# Interface mutations in a minibinder against YceD

Target, large ribosomal RNA subunit accumulation protein YceD: MSKAPIVELPRSVDPNKLAEQNTTLEGVIPFRGLSRFREAVPGLPEDGECSVKLSFYRDGERRRIVSGELSAPVILECQRCMGDMQVTLESRFDLGLVISDEQAQRLPKALEPFLVEDFNADLWAMVEDELLLVLPPFPLHEREECPAKEDLEALEVPEATEEPETEQRKENPFSVLAGLKTTKH

Starting design, a minibinder of 91 residues: SILMELGRIALAKMREEKGDFPEEMDELFDEMVDILEEAFEEGDEEEGIRELRKTYRRYRGKYDSPYVWQIYQLALGYLQLAFAEAARLSQ

All structures and outcomes described here were computed from models of the binding interface, and none was measured.

The starting binder met the target in two regions. Binder helices 3 and 4 lay over a hydrophobic stretch from target L132 to P137, with charged target residues nearby: acidic D101, E112, D129 and E130, and basic R36 and K109. Binder helices 1 and 2, with part of helix 4, held the target's C-terminal tail around F174, L177 and K181. This design was the first running best.

## Trial 1: L3→H + A12→R

L3→H + A12→R was predicted to be tolerated, with no gain, so the running best stood. In binder helix 1, L3 had only grazed target E159, and A12 target L180. Neither replacement found a steady partner, which suggested that little had been at stake at either position.

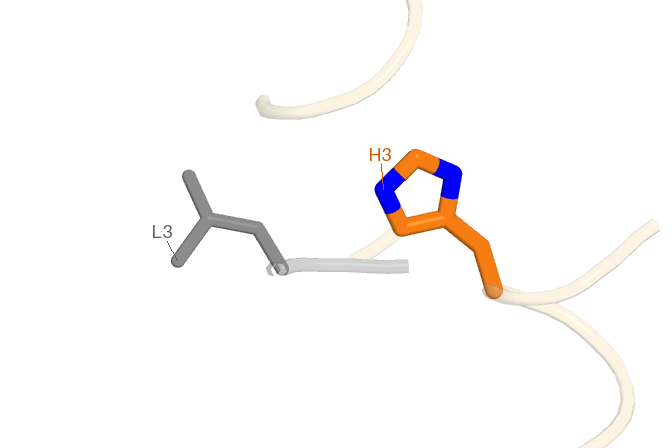
L3→H with the old binder overlaid on the new pose and no target residue near enough to draw; close-ups show the old side chain in gray, the new in orange and target residues in blue. Throughout, dashed lines are the polar contacts of just the one model drawn; the discussion ignores those that don't recur across predictions.

## Trial 2: Q73→F

Q73→F was predicted to neither strengthen nor weaken binding and was set aside. The glutamine in binder helix 4 had hydrogen-bonded to the backbone of target L135 and touched P137. Phenylalanine, unable to make that bond, lay against target L135, P136 and P137 in a shifted pose. The broader nonpolar contact may have offset the lost bond.

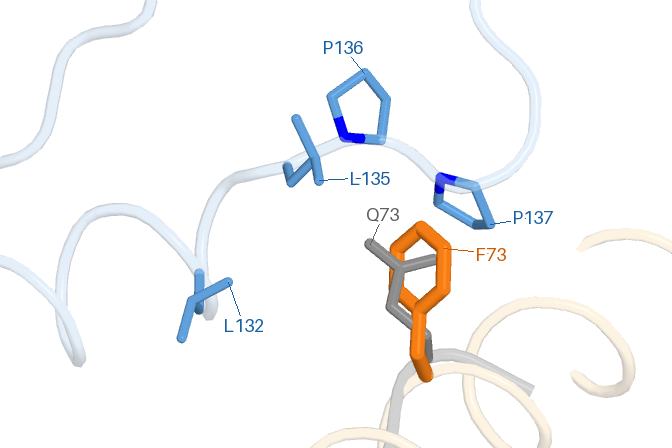
Q73→F beside target L132, L135, P136 and P137.

## Trial 3: E47→A

E47→A was predicted to be harmless, though no improvement, and was not kept. Shortening this side chain in binder helix 3 removed its salt bridge with target K109. Charge pairs often contribute little when water competes for both partners, as may have happened here.

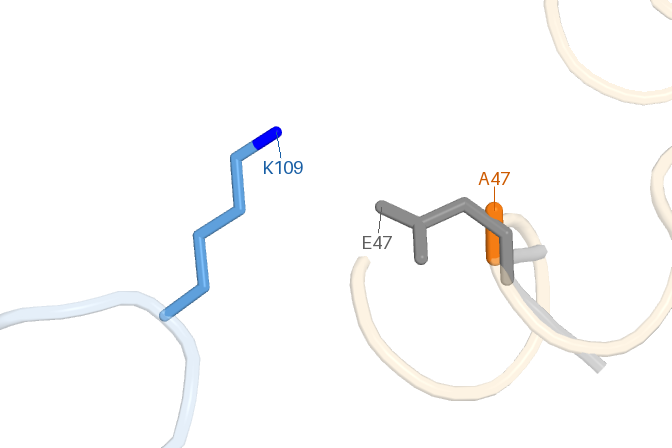
E47→A with target K109.

## Trial 4: W69→Y

W69→Y was predicted to be tolerated, leaving the running best unchanged. The tryptophan in binder helix 4 had rested against target A40, L132 and L135 and hydrogen-bonded to the L132 backbone. Tyrosine kept only the contact and bond with L132, and the pose shifted. A smaller aromatic ring carrying a hydrogen-bond donor apparently sufficed.

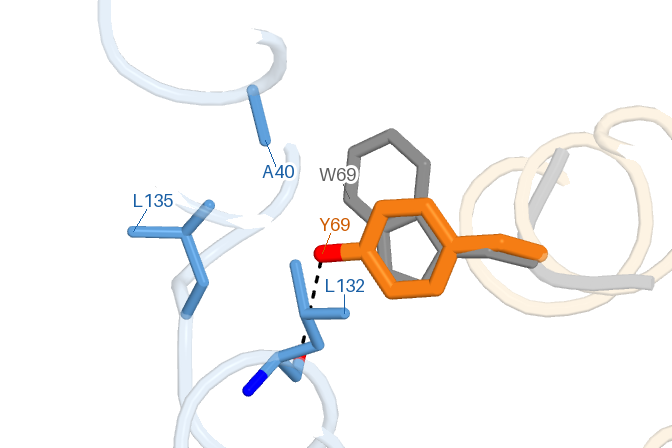
W69→Y among target A40, L132 and L135.

## Trial 5: Q70→E

Q70→E was predicted to be neutral and was not adopted in this trial. Neither glutamine nor glutamate at this site in binder helix 4 made a steady target contact, so the added negative charge had no evident partner.

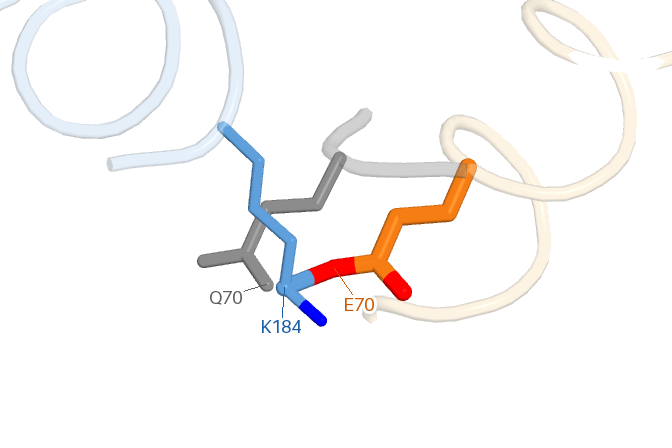
Q70→E with target K184.

## Trial 6: F40→Y

The mutation F40→Y was predicted to be harmless but did not displace the running best. Both rings, projecting from binder helix 2, sat against target N172, P173 and F174. The extra hydroxyl found no hydrogen-bond partner on the target, so the two residues probably served much the same role.

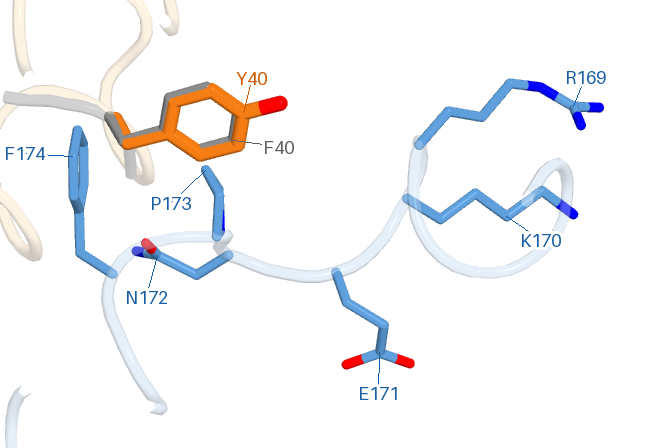
F40→Y alongside the target segment from R169 to F174.

## Trial 7: S1→E + R53→W

S1→E + R53→W was predicted to be severely damaging and was rejected. Binder position 1 had no steady target contact before or after. R53, in binder helix 3, had touched target L133 and hydrogen-bonded to its backbone. Tryptophan lacked that bond and leaned on target D129, L132 and L133, with the binder in a different pose.

A bulky, uncharged ring may have suited this acid-bordered patch less well than a flexible arginine, although the two mutations were not tested separately.

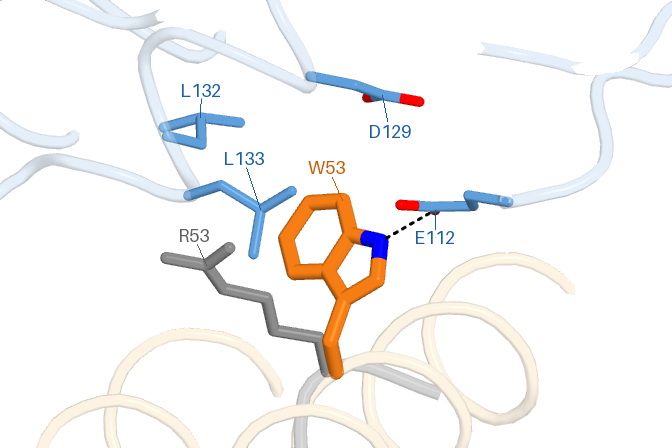
R53→W with target E112, D129, L132 and L133, the old binder overlaid on the new pose.

## Trial 8: R15→V + E47→Q

Together, R15→V + E47→Q were predicted to be tolerated, and neither was carried forward. Valine in binder helix 1 gave up the arginine's hydrogen bond to the backbone of target L180, while glutamine lost the salt bridge to target K109. The pose shifted, bringing binder M14 against target P173 and binder L74 against target L177. These new nonpolar contacts may have made up for the losses.

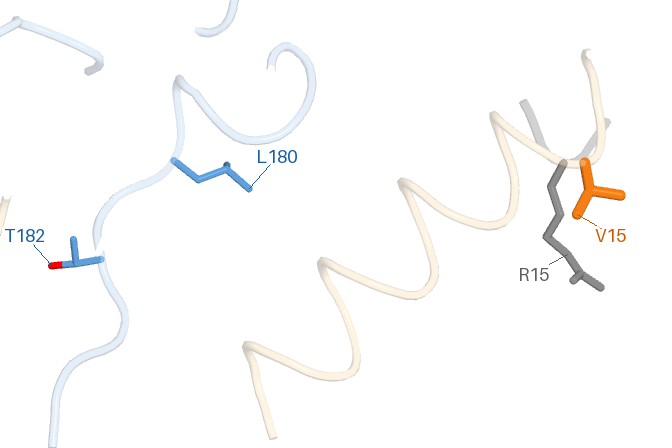
R15→V near target L180 and T182.

## Trial 9: E47→G

E47→G was predicted to leave binding about the same and was not retained. Glycine removed the salt bridge to target K109 and is generally unfavorable in a helix, yet no cost emerged. With the alanine and glutamine results, this suggested that the bridge was dispensable.

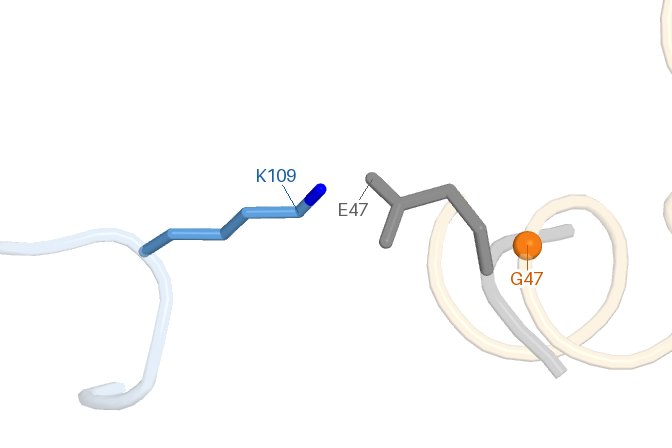
E47→G with target K109.

## Trial 10: R15→F + F40→V

R15→F + F40→V was predicted to be harmless, and the running best stood. Binder position 15 lost its bond to the backbone of target L180, and the small valine lacked the ring's contacts with target N172, P173 and F174. In the shifted pose, binder L6 met target L177 and L180, and binder L74 met target F174. The tail seemed able to settle on alternative hydrophobic side chains.

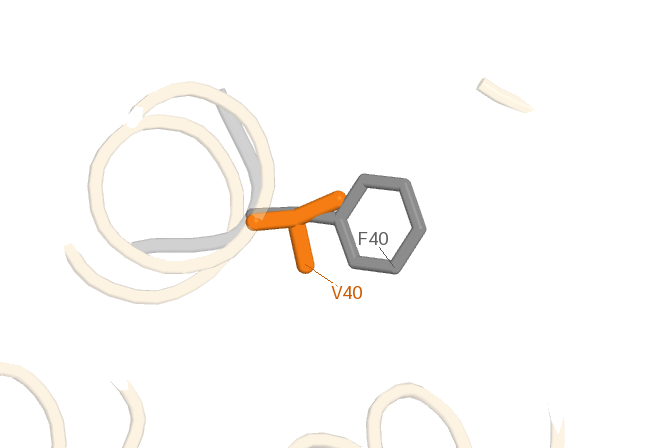
F40→V with the old binder overlaid on the new pose and no target residue close enough to show.

## Trial 11: D34→S + W69→M

D34→S + W69→M was predicted to weaken binding greatly and was discarded. Serine in binder helix 2 lost the aspartate's salt bridge to target K181. Methionine touched target L132 and L133, but lacked the tryptophan's contacts with A40 and L135 and its hydrogen bond to the L132 backbone. The pose also shifted.

The tolerated tyrosine had preserved both a ring and that bond, so their loss was a plausible cause. The missing salt bridge could also have contributed.

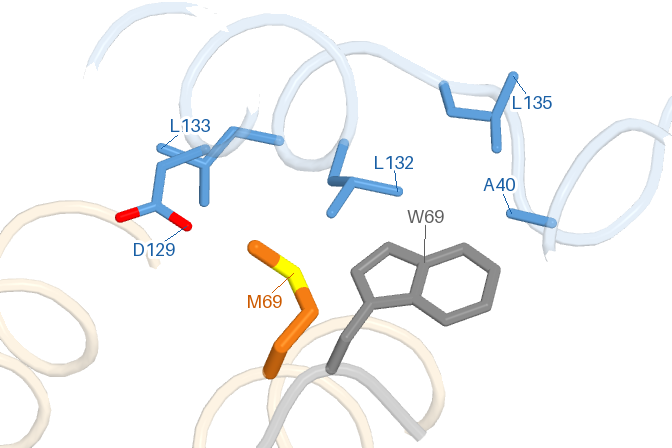
W69→M among target A40, D129, L132, L133 and L135.

## Trial 12: L89→A

L89→A was predicted to be tolerated without benefit and was left out. Trimming the leucine near the end of binder helix 4 removed its contact with target P164, while binder R8 gained one with target L180. The P164 contact appeared to matter little.

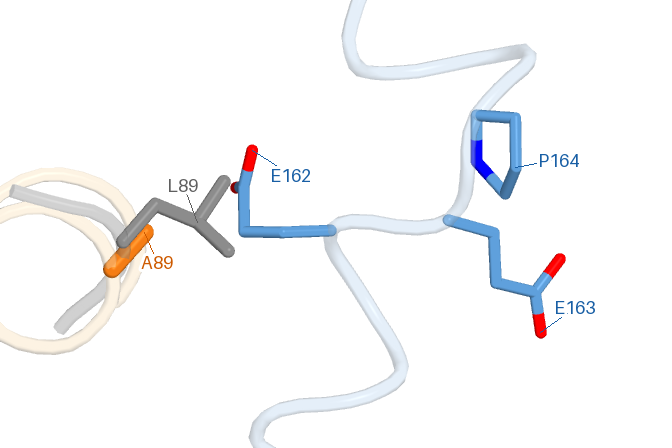
L89→A near target E162, E163 and P164.

## Trial 13: R60→Y + K62→L

R60→Y + K62→L was predicted to be advantageous and became the running best. In binder helix 3, R60 had formed a salt bridge with target D129 but had also sat close to the like charge of target R36. Tyrosine instead lay against R36 and hydrogen-bonded to it. Leucine exchanged the lysine's salt bridge with target D101 for packing against D101 and L115.

Nearby, binder R53 traded its bond to the target L133 backbone for salt bridges with target E112 and E130. Relief of charge repulsion, added nonpolar contact and this rearrangement could each have helped, and neither mutation could be credited alone.

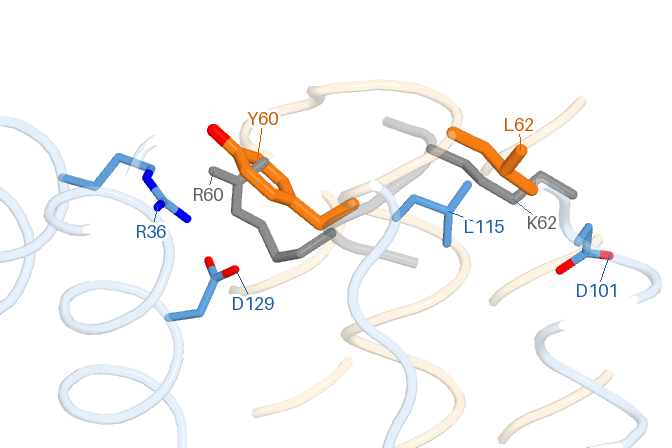
R60→Y + K62→L with target R36, D101, L115 and D129.

## Trial 14: Q70→E

Made on the design carrying Y60 and L62, Q70→E was predicted to strengthen binding and joined the running best. The glutamine had lacked a steady partner, whereas glutamate touched target T183. As the pose shifted, binder I9 and A10 met target F174, and binder Y78 regained a contact with target L177 that it had lost in trial 13.

No salt bridge appeared at binder E70, so the gain may have come from reseating the target's tail. The same mutation had been neutral in trial 5, indicating that its predicted value depended on the rest of the design.

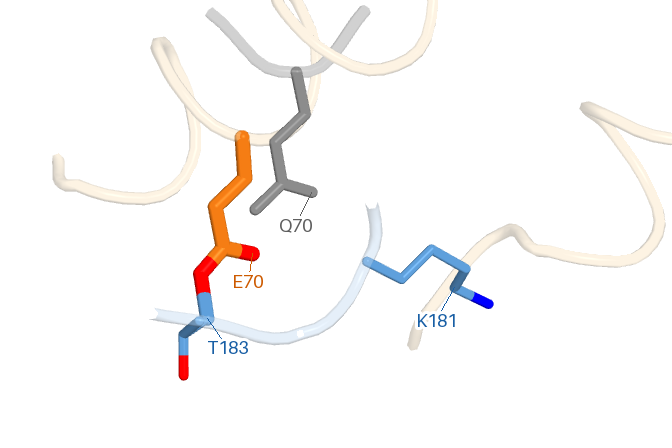
Q70→E beside target K181 and T183.

## Trial 15: K13→R + R58→M

Against the new running best, K13→R + R58→M was predicted to be harmful and was dropped. In binder helix 1, K13 had only brushed target N172, and arginine reached target V176. In binder helix 3, R58 had formed a salt bridge with target D101 and touched A104 and Q105. Methionine contacted target D101, A104, P113 and L115 but could not pair charges.

The pose shifted, and binder I9 and A10 lost target F174. Either that change or the missing salt bridge might explain the result, with neither mutation isolated.

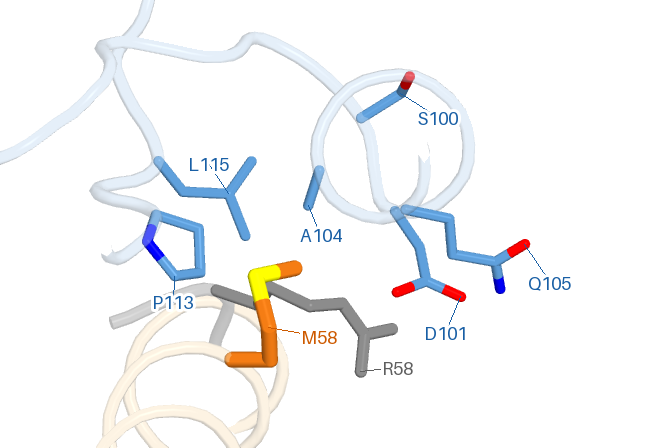
R58→M among target S100, D101, A104, Q105, P113 and L115.

## Trial 16: L6→A + R88→Q

L6→A + R88→Q was predicted to weaken binding, so the running best was retained. L6 in binder helix 1 had made glancing contact with target P173 and F174, which alanine lost. Position 88 in binder helix 4 had no steady partner in either form.

These direct contacts explained little. The cost may have been indirect, since the shifted pose separated binder I9 from target F174, and binder Y78 and L81 from target L177.

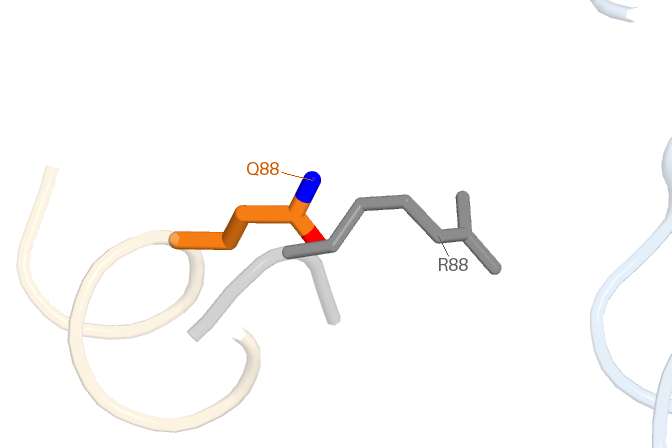
R88→Q with the old binder overlaid on the new pose and no target residue within drawing range.

## Trial 17: Y72→R

Y72→R was predicted to be damaging and was not kept. Like the tyrosine in binder helix 4, arginine touched target L133 and hydrogen-bonded to its backbone, so the local contacts did not account for the result. The pose shifted, however, with binder Q73 losing target P137, and binder I9 and L81 losing target F174. The rigid ring may have positioned the binder better than a flexible, charged chain.

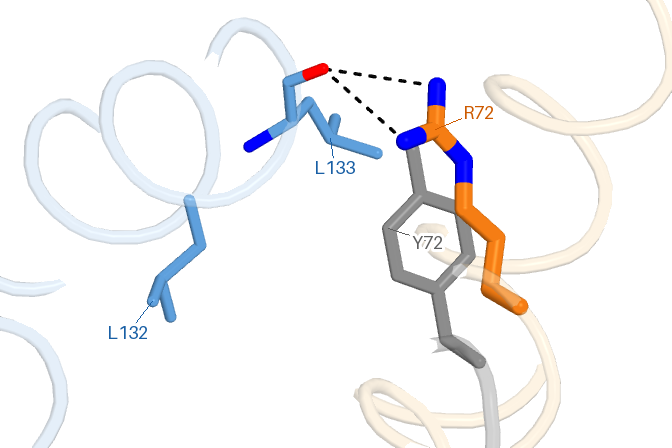
Y72→R beside target L132 and L133.

## Trial 18: W69→S

W69→S was predicted to be harmful and was rejected. Serine scarcely reached target L132, losing the tryptophan's bond to that backbone and its contact with target A40. In the shifted pose, binder Q73 took up a bond to the target L132 backbone, while binder I9 and A10 lost target F174. Read with the tyrosine and methionine variants, this suggested that binder position 69 needed both aromatic bulk and a donor with enough reach.

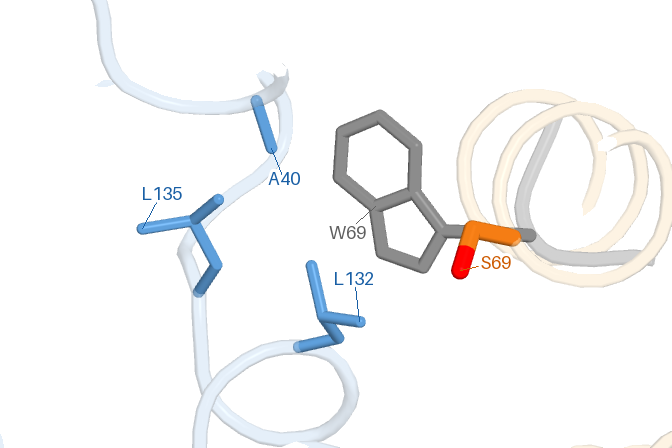
W69→S with target A40, L132 and L135.

## The final design: R60→Y + K62→L + Q70→E

The overall best was the design from trial 14. It was predicted to bind more strongly than the start, and its interface was modelled with confidence.

Final sequence: SILMELGRIALAKMREEKGDFPEEMDELFDEMVDILEEAFEEGDEEEGIRELRKTYRRYYGLYDSPYVWEIYQLALGYLQLAFAEAARLSQ

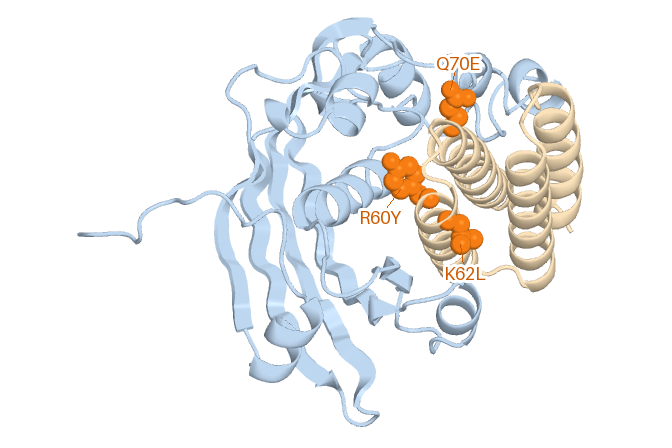
The whole final complex, with the target pale blue, the binder pale orange and the side chains from R60→Y + K62→L + Q70→E as orange spheres.

## What this target wants from a binder

The predictions favored aromatic hydrogen-bond donors against target L132 and L133: tryptophan or tyrosine at binder position 69, and tyrosine at 72. Around that patch, the best design paired binder R53 and R57 with target E112 and E130, and binder R58 with target D101. Binder Y56 bonded to target R36 and D129, though neither it nor R57 was varied. Uncharged binder Y60 beside target R36 was favored in combination with nonpolar L62.

On the target's tail, F174 and L177 were covered by the binder's hydrophobic I9, A10, Y78, L81 and A82, and binder E70 helped once Y60 and L62 were present. Binder positions 15, 40, 47, 73 and 89 accepted the replacements tried in the starting design.

The predictions argued against serine at binder position 69 and arginine at 72. Less certainly, because each came with a second mutation, they disfavored tryptophan at 53, methionine at 58 or 69, and alanine at 6.